# Designing an antibody Fv against small ribosomal subunit protein bS6c

The target is small ribosomal subunit protein bS6c: MSTTIKYEMMILLTEEFNDNELKTWAFNYAKALRKLNASEISVISRGKRDLSYEIANQKRGNFIQISFSSIPKYIENFSSSLKFDSNVLRFLVLNKTNNVKKF

The starting Fv, numbered sequentially along each chain: VH: QITLKESGPTLVKPTQTLTLTCTFSGFSLSTGVINISWIRQPPGKALEWLALIKSTDTKFNNPSLKSRLTVTKDTSKNQVVLTMTNMDPVDTATYYCARIEYGGSFAYWGQGTLVTVSS VL: DIQMTQSPSSLSTSVGDRVTITCRASQGISFKLAWYQQKPGKAPKLLIYEADTLLSGVASRFSGSGSGTDFTFTISSLQPEDVATYFCQQWGSTPLTFGQGTKLEIK

The two are predicted to dock like this:
């Protein structure tokens, strides 16, 4: 029996993205999640915001929230994409699941 | 021309701390988000990834060596520094610095430096 | 940790022959796999990224395929300059891990 976990990711992206580049980035990552059999995928822009300190010589960044449901073994593969993406300045992963029984 | 070059001691004694420096030319740590890793290869054995440092100072270390490794950068000198404590003869290897370019692939490598750990 | 099992460990064949090397990952890594060539005393050289994409400037006789756990590297017609050790590397999970390598020789 596999337990589906609800994940929420907060992702800080380069301030250099315009709106079209941000949408393309979000679309590509949603596709990557579907390839990993994630469900209930939601991507929300939280806007471009000032940072409390500079990161990679940037004073602002684009915040993206990605929420999805998946089994835990695929979260590491997805996180690896974020770790190596040069447009990603920081990210945080939260587990938000209540237990869900499956037949 | 993008180049990386490792420098540091070639012989250390057991228990000593190893410090290696990777110096870059053809690109700058101060521009863009650039990911640098340290990788080693014991003689006749597979490569082992040690650590990754991003230009944002985010770091990912190999858990098997986590307490022994420190990776720092010096943007003004265009350098990344690896420090590895409590060296042991099993740590004898060629040490490489490398730049990631295509996802998690290593597109640019230094020539490597052989570090021998022996009495 | 994801273990990369490479096969064969060594291979001796003739110029012009087709060479096939496989890597198997202990867990699924999707397409997050690279292939490298390493000649004695030299740093590795990236040939193929994301399992099947040839790096610019790499000869077209090299190719890669596969996804998930099973990956294949092919040299369509072996040339003398292809004598080297070849290995795969995964980035589907940290720590990043490498195959043990396949030593390729010409008989």
């Amino acid at each position: 029996m596999s337990t589906t976990i609800k994940y929420e990711m907060m992702i800080l992206l380069t301030e250099e993205f315009n709106d079209n580049e941000l949408k393309t980035w979000a679309f590509n990552y949603a596709k990557a999640l579907r390839k990993l059999n994630a469900s209930e995928i939601s991507v929300i822009s939280r806007g471009k915001r000032d940072l409390s300190y500079e990161i990679a010589n940037q004073k602002r960044g684009n915040f993206i929230q990605i929420s999805f449901s998946s089994i835990p073994k695929y979260i590491e593969n997805f996180s690896s994409s974020l770790k190596f993406d040069s447009n990603v300045l920081r990210f945080l992963v939260l587990n938000k699941t209540n237990n869900v029984k499956k037949f | 021309q993008i180049t990386l070059k490792e420098s540091g001691p070639t012989l250390v004694k057991p228990t000593q701390t190893l410090t290696l420096t990777c110096t870059f030319s053809g690109f700058s740590l101060s521009t863009g988000v650039i990911n640098i890793s340290w990788i080693r290869q014991p003689p006749g054995k597979a490569l082992e990834w040690l650590a990754l440092i991003k230009s944002t100072d985010t770091k990912f270390n190999n858990p098997s060596l986590k307490s022994r490794l420190t990776v720092t950068k010096d943007t003004s000198k265009n350098q990344v520094v690896l420090t590895m404590t409590n060296m042991d003869p099993v740590d004898t290897a060629t040490y490489y610095c490398a730049r990631i370019e295509y996802g998690g692939s290593f597109a640019y490598w230094g020539q490597g430096t052989l570090v021998t750990v022996s009495s | 940790d994801i273990q990369m099992t490479q096969s064969p460990s060594s291979l001796s064949t003739s110029v012009g022959d087709r060479v096939t090397i496989t890597c198997r990952a202990s867990q699924g890594i999707s397409f997050k796999l690279a292939w490298y060539q390493q000649k004695p005393g030299k740093a590795p050289k990236l040939l193929i990224y994301e399992a099947d994409t040839l790096l610019s400037g790499v000869a077209s006789r090299f190719s890669g395929s596969g996804s998930g756990t099973d990956f294949t590297f092919t040299i369509s017609s072996l040339q003398p300059e292809d004598v080297a050790t070849y290995f795969c590397q995964q980035w589907g999970s940290t720590p990043l891990t490498f195959g043990q390598g396949t030593k390729l020789e010409i008989k």

Every structure and binding outcome here comes from computational prediction, and none from measurement.

## Candidate 1: VH Phe60→Tyr

Q: What does adding a hydroxyl to this CDR-H2 ring do?

A: Predicted affinity is essentially unchanged, and the baseline stays. Either ring rests against target Lys83, so the hydroxyl appears to add little. The backbone hydrogen bonds from VH Ser30 to target Asn57 and from VH Thr56 to target Arg90 disappear without evident cost.

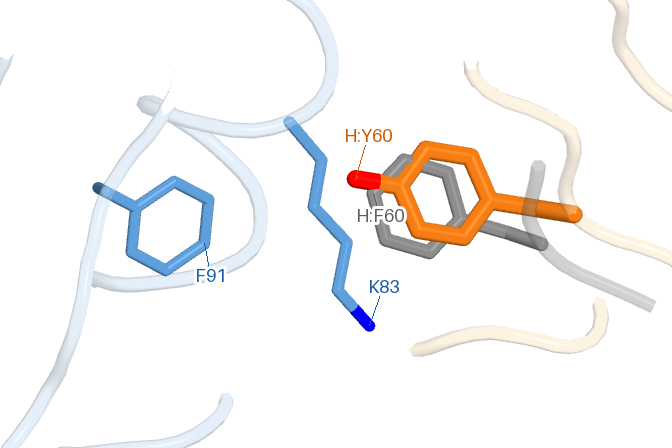
VH Phe60→Tyr, with the old side chain gray, the new one orange, and target Lys83 and Phe91 blue. These views use one predicted model apiece and draw its polar contacts as dashes; a bond that most other predictions lack is treated as absent in the text.

## Candidate 2: VL Phe31→Tyr, Lys32→Ala and Trp91→Tyr

Q: How do these mutations in CDR-L1 and CDR-L3 fare together?

A: The calculation strongly disfavors them, and they are dropped. In the baseline, VL Lys32 hydrogen-bonds to and packs against target Asn77 and Ser81, the VL Trp91 backbone bonds to target Ser80, and VL Phe31 has no consistent partner. The candidate cannot be placed reliably. Alanine lacks lysine's polar reach, which may matter, but no mutation is isolated.

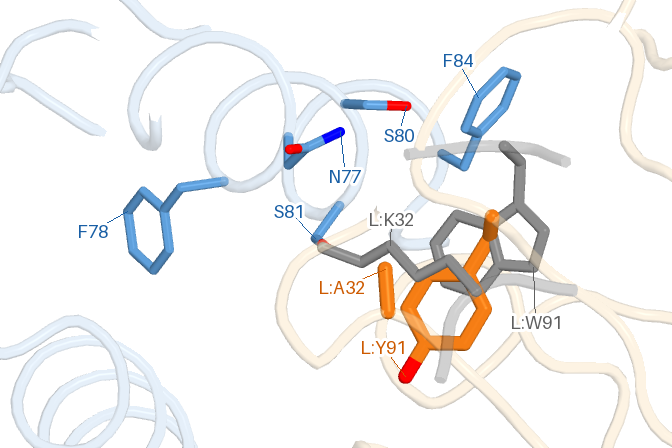
VL Lys32→Ala and Trp91→Tyr beside target Asn77, Ser80, Ser81 and Phe84.

## Candidate 3: VL Trp91→Gln

Q: Can glutamine replace this CDR-L3 tryptophan?

A: Predicted affinity decreases, so tryptophan stays. Its backbone hydrogen-bonds to target Ser80, whereas the glutamine variant has no dependable binding geometry. Glutamine has the same backbone atoms, suggesting that the large ring itself helps seat the loop.

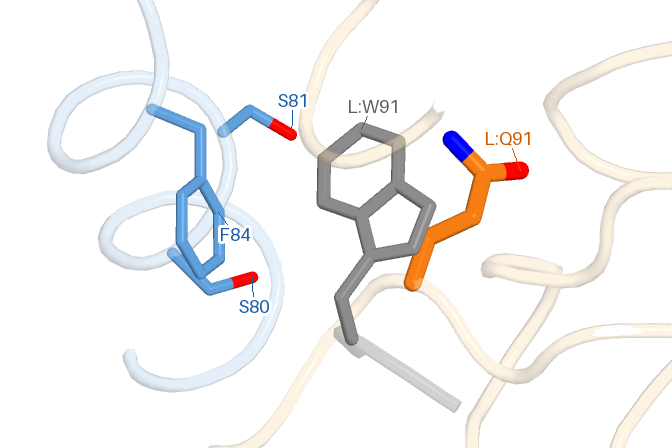
VL Trp91→Gln near target Ser80, Ser81 and Phe84.

## Candidate 4: VH Thr58→Ser

Q: Does removing a methyl group in CDR-H2 matter?

A: The candidate ranks about level with the baseline and is not adopted. Serine keeps threonine's hydrogen bond to target Arg90, so the methyl seems dispensable. VH Lys54 gains a bond to the backbone of target Asp85, with no clear benefit.

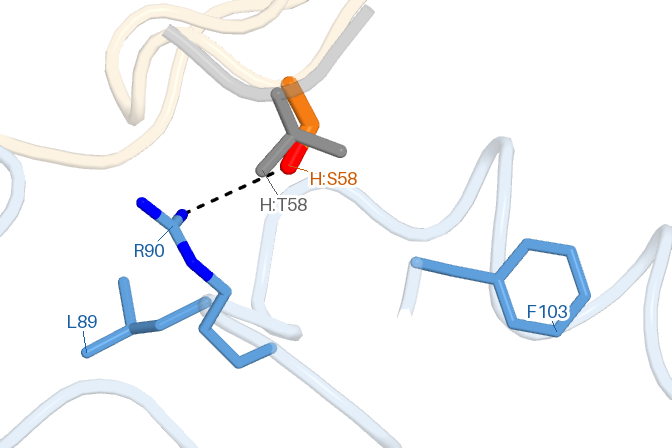
VH Thr58→Ser with target Leu89, Arg90 and Phe103.

## Candidate 5: VH Lys54→Asp, VL Gly92→Arg and VL Ser93→His

Q: What follows from a charge reversal in CDR-H2 plus larger residues in CDR-L3?

A: The set is predicted to impair binding severely and is discarded. In the baseline, VH Lys54 hydrogen-bonds to the backbone of target Lys83 and Val88, VL Ser93 bonds to target Glu76, and VL Gly92 grazes the same helix. No trustworthy complex emerges afterward. Aspartate cannot donate hydrogen bonds to backbone carbonyls, a plausible cause, though crowding in CDR-L3 could contribute.

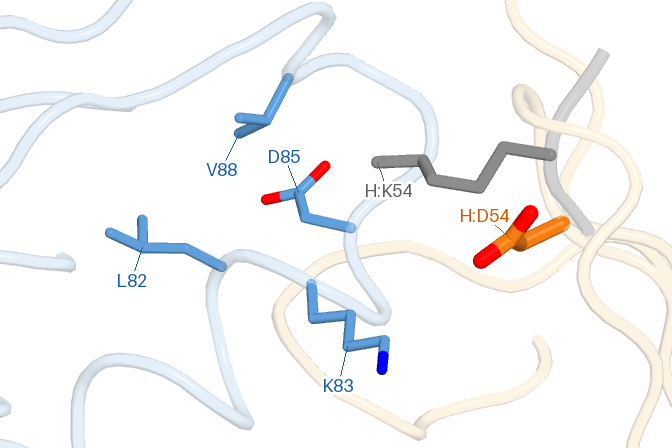
VH Lys54→Asp among target Leu82, Lys83, Asp85 and Val88.

## Candidate 6: VH Asn35→Ser

Q: What does a smaller polar residue do here in CDR-H1?

A: Predicted affinity increases greatly, and this becomes the baseline. Asparagine only brushes target Lys83 and Phe84, serine makes no consistent contact, and VH Lys54 loses its bond to target Val88. These contacts do not explain the gain. Relief of crowding near target Phe84 is one possibility.

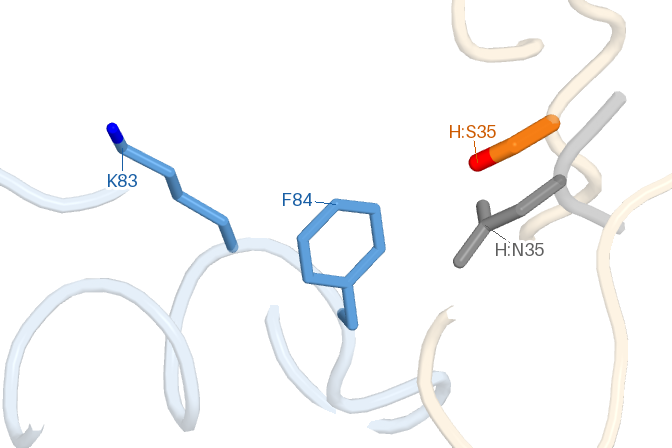
VH Asn35→Ser near target Lys83 and Phe84.

## Candidate 7: VH Val33→Thr, VH Lys54→Tyr and VL Ser30→His

Q: How does the new baseline respond to these mutations in CDR-H1, CDR-H2 and CDR-L1?

A: The candidate ranks far lower and is set aside. Beforehand, VH Val33 lies against target Ser86, VH Lys54 bonds to the backbone of target Lys83, and VL Ser30 skims target Asn77. The new arrangement is too uncertain to read. Lysine is again removed, but not alone.

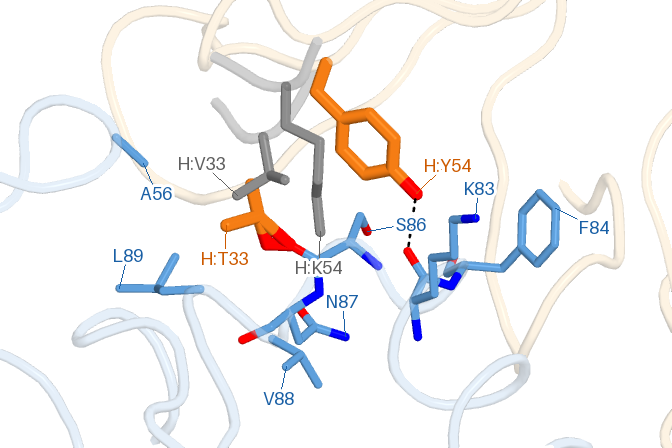
VH Val33→Thr and Lys54→Tyr by target Lys83, Phe84, Ser86 and Val88.

## Candidate 8: VH Gly103→Gln, VL Ile29→Val and VL Lys32→Asn

Q: What happens when CDR-H3 gains an amide and two CDR-L1 side chains shorten?

A: The modelled interaction gets stronger, and all three mutations join the baseline. Where glycine only grazes target Phe84, VH Gln103 hydrogen-bonds to target Tyr29 and Ser81 and packs against the latter. VL Asn32 keeps lysine's bonds to target Ser81 and the Asn77 backbone, but loses the Asn77 side-chain bond and the Ser81 packing. VL Val29, like isoleucine, hardly reaches target Asn77.

Elsewhere, VH Val33 meets target Thr14, VH Ser35 bonds to target Ser86, and VH Lys54 regains target Val88. VH Thr56 loses its backbone bond to target Arg90, and VL Ser93 its packing against target Glu76. Glutamine's reach to two hydroxyls plausibly helps, but the credit belongs to the set.

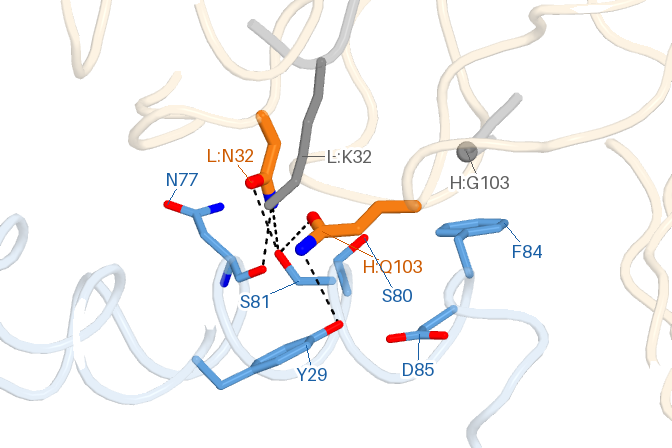
VL Lys32→Asn and VH Gly103→Gln with target Tyr29, Asn77, Ser81 and Phe84.

## Candidate 9: VL Phe31→Ser

Q: What is the effect of removing this CDR-L1 ring?

A: Predicted affinity holds steady, and the baseline is retained. Phenylalanine now leans on target Lys35 and Leu36, while serine scarcely reaches Lys35. This packing apparently contributes little.

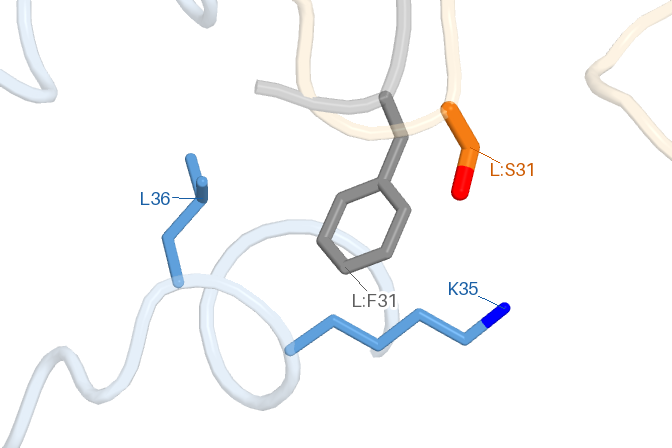
VL Phe31→Ser beside target Lys35 and Leu36.

## Candidate 10: VL Trp91→Tyr

Q: Can another aromatic residue serve at this CDR-L3 position?

A: Predicted affinity decreases sharply, and tyrosine is rejected. The backbone bond to target Ser80 survives, but tryptophan's packing against target Phe84 is lost. VH Gln103 also loses its bonds to target Tyr29 and Ser81, and VL Gly28 its backbone bond to target Asn77. A new VH Ser35 backbone bond to target Ser86 does not compensate. The broad indole probably both covers Phe84 and supports neighboring loops.

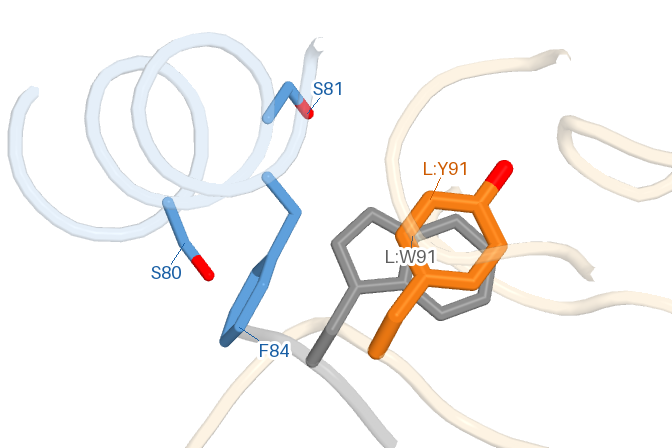
VL Trp91→Tyr with target Ser80, Ser81 and Phe84.

## Candidate 11: VH Ser105→Ile

Q: What does a hydrophobic residue do here in CDR-H3?

A: The calculation shows no real preference, so serine stays. Neither residue engages the target consistently. Contacts around target Ser86 and Glu16 reshuffle, and VH Gln103 loses its bond to target Tyr29, suggesting that this bond is not decisive alone.

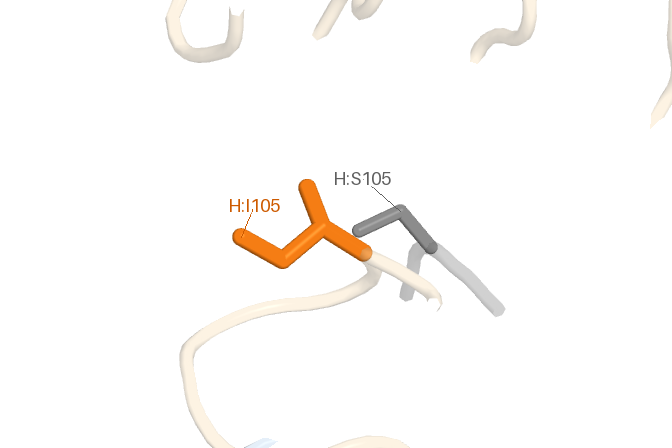
VH Ser105→Ile, with no target residue near enough to draw.

## Candidate 12: VH Lys54→Tyr

Q: How does this CDR-H2 mutation fare by itself?

A: The modelled interaction gets much weaker, and lysine is kept. In the baseline it hydrogen-bonds to the backbone of target Lys83, Asp85 and Val88, while tyrosine yields no reliable placement. A flexible chain ending in an ammonium group can serve several carbonyls, which a rigid phenol probably cannot. The same reasoning fits candidates 5 and 7.

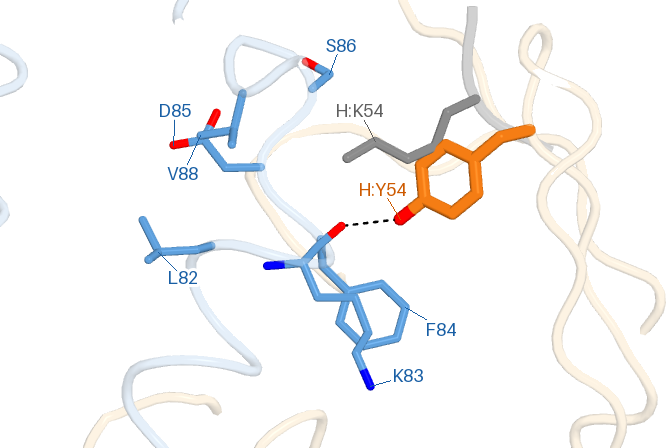
VH Lys54→Tyr amid target Lys83, Asp85 and Val88.

## Candidate 13: VL Leu96→Phe

Q: What comes of trading this CDR-L3 leucine for a ring?

A: The candidate ranks lower and is not kept. Both residues pack against target Phe84, but VH Ile100 loses its contact there. The bonds from VH Gln103 to target Ser81 and from VL Trp91 to target Ser80 also go, although VH Gln103, VL Gly92 and VL Thr94 gain other contacts. The extra bulk seems to displace its neighbors.

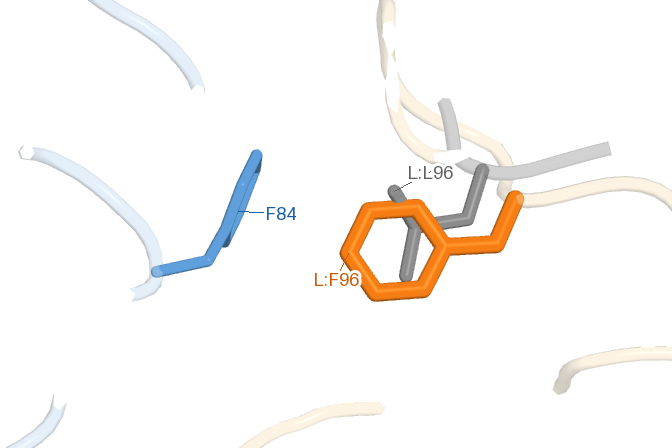
VL Leu96→Phe next to target Phe84.

## Candidate 14: VH Val33→Tyr, VL Trp91→Phe and VL Ser93→Tyr

Q: How do these aromatic substitutions in CDR-H1 and CDR-L3 rank?

A: They are heavily disfavored by the calculation, and none is carried forward. In the baseline, VH Val33 sits against target Thr14 and Ser86, VL Trp91 engages target Ser80 and Phe84, and VL Ser93 bonds to target Glu76. The candidate's contacts cannot be assigned with confidence. Oversized tyrosines, the missing indole, or both could be responsible.

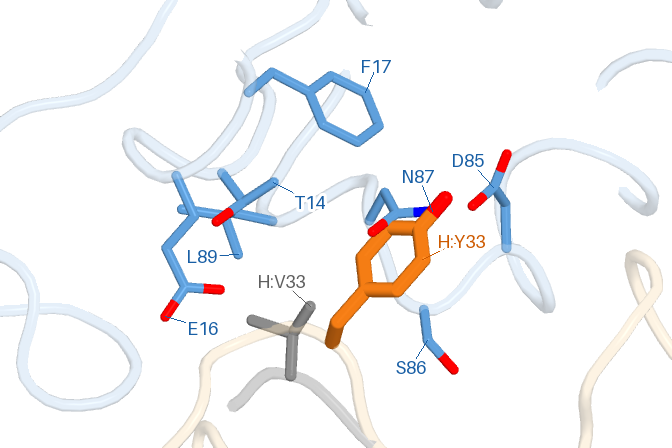
VH Val33→Tyr, overlaid on the baseline's pose, near target Thr14, Glu16 and Ser86.

## Candidate 15: VL Trp91→Phe

Q: Does a purely nonpolar ring suit this CDR-L3 position?

A: Phenylalanine is predicted to impair binding greatly, so the baseline stands. Like tyrosine, it keeps the backbone bond to target Ser80 but loses the packing against target Phe84. VH Gln103 also stops packing against target Ser81. This points to the loss of the indole, rather than tyrosine's hydroxyl, as the problem in candidate 10.

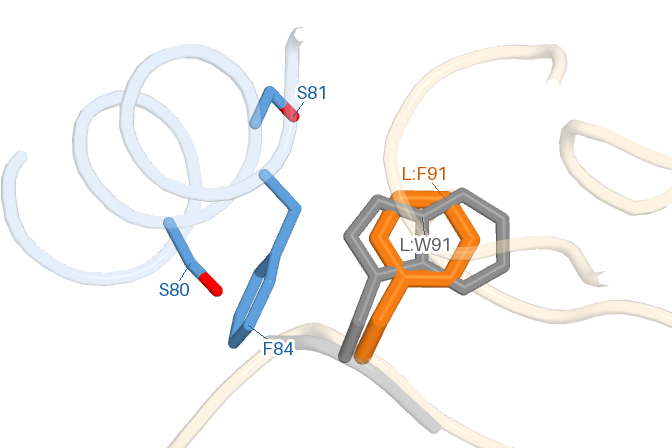
VL Trp91→Phe beside target Ser80, Ser81 and Phe84.

## Candidate 16: VH Ala107→Leu, VL Phe31→Ser and VL Trp91→Tyr

Q: What happens when a larger CDR-H3 residue accompanies two earlier VL mutations?

A: Predicted affinity falls steeply, and the set is dropped. VH Ala107 has no regular target partner, whereas VL Phe31 covers target Lys35 and Leu36 and VL Trp91 engages target Ser80 and Phe84. The new complex is too uncertain to interpret, but candidates 9 and 10 make VL Trp91→Tyr the likeliest cause.

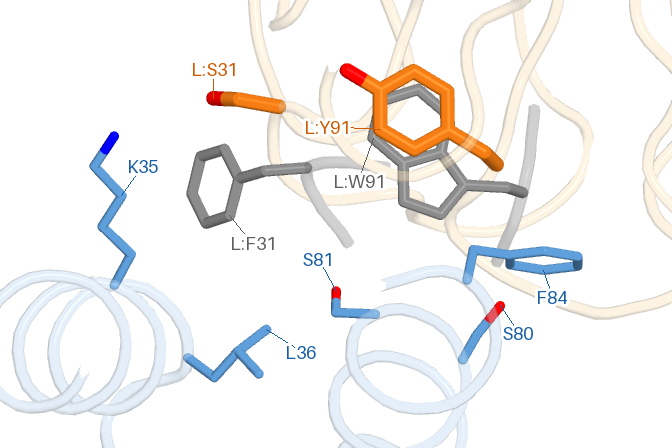
VL Trp91→Tyr and Phe31→Ser with target Lys35, Leu36, Ser80 and Phe84.

## Candidate 17: VH Thr58→Asp, VL Phe31→Ser and VL Trp91→Tyr

Q: How does the same VL pair fare with a negative charge in CDR-H2?

A: It ranks far below the baseline, which remains in place. VH Asp58 turns a glancing contact with target Arg90 into a salt bridge. However, VL Ser31 and Tyr91 lose their predecessors' packing and merely brush target Lys35 and Ser80, respectively, while VH Gln103 loses its hold on target Tyr29 and Ser81. The salt bridge apparently cannot offset these losses.

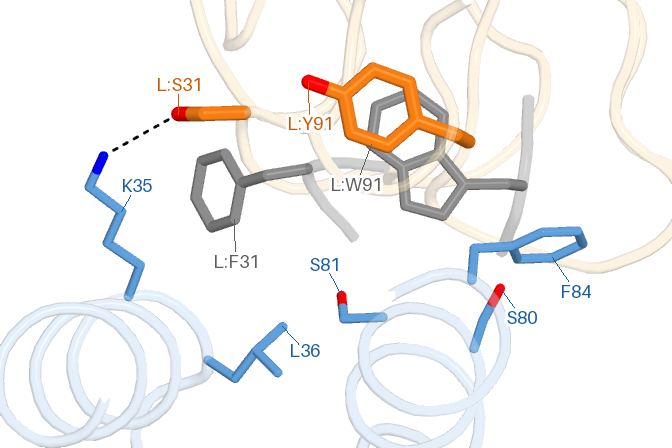
VL Trp91→Tyr and Phe31→Ser near target Lys35, Leu36, Ser80, Ser81 and Phe84.

## The final design and what the target wants

Candidate 8 is the best overall, carrying VH Asn35→Ser and Gly103→Gln with VL Ile29→Val and Lys32→Asn. It ranks far above the start, and its predicted interface is moderately confident.

Its sequence: VH: QITLKESGPTLVKPTQTLTLTCTFSGFSLSTGVISISWIRQPPGKALEWLALIKSTDTKFNNPSLKSRLTVTKDTSKNQVVLTMTNMDPVDTATYYCARIEYQGSFAYWGQGTLVTVSS VL: DIQMTQSPSSLSTSVGDRVTITCRASQGVSFNLAWYQQKPGKAPKLLIYEADTLLSGVASRFSGSGSGTDFTFTISSLQPEDVATYFCQQWGSTPLTFGQGTKLEIK

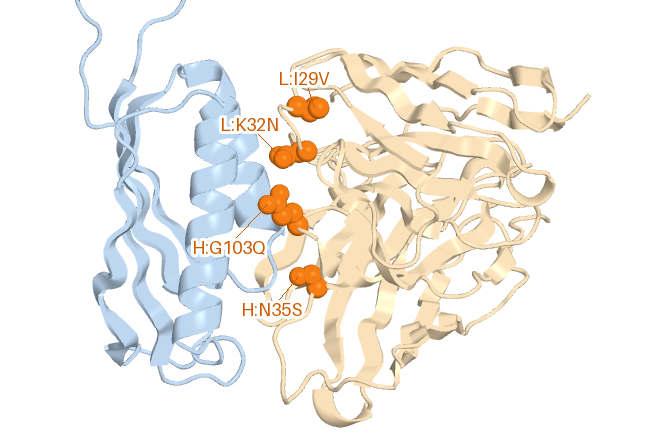
The final complex, with the target pale blue, the binder pale orange, and side chains that differ from the start as orange spheres.

The predictions favor a fitted hydrophobic pocket around target Phe84, built from VL Trp91 and Leu96 with VH Leu52 and Ile100. Beside it, they favor a long, flexible hydrogen-bond donor, VH Lys54, for the backbone of target Lys83, Asp85 and Val88, and a small serine at VH 35. Neutral amides at VH 103 and VL 32, favored as a set with VL Val29, meet the polar patch of target Tyr29, Asn77 and Ser81.

VH 58, 60 and 105 and VL 31 tolerate the single mutations tried, without predicted gain. The calculation argues against a smaller residue at VL 91, even an aromatic one, against phenylalanine at VL 96, and against giving up the lysine at VH 54.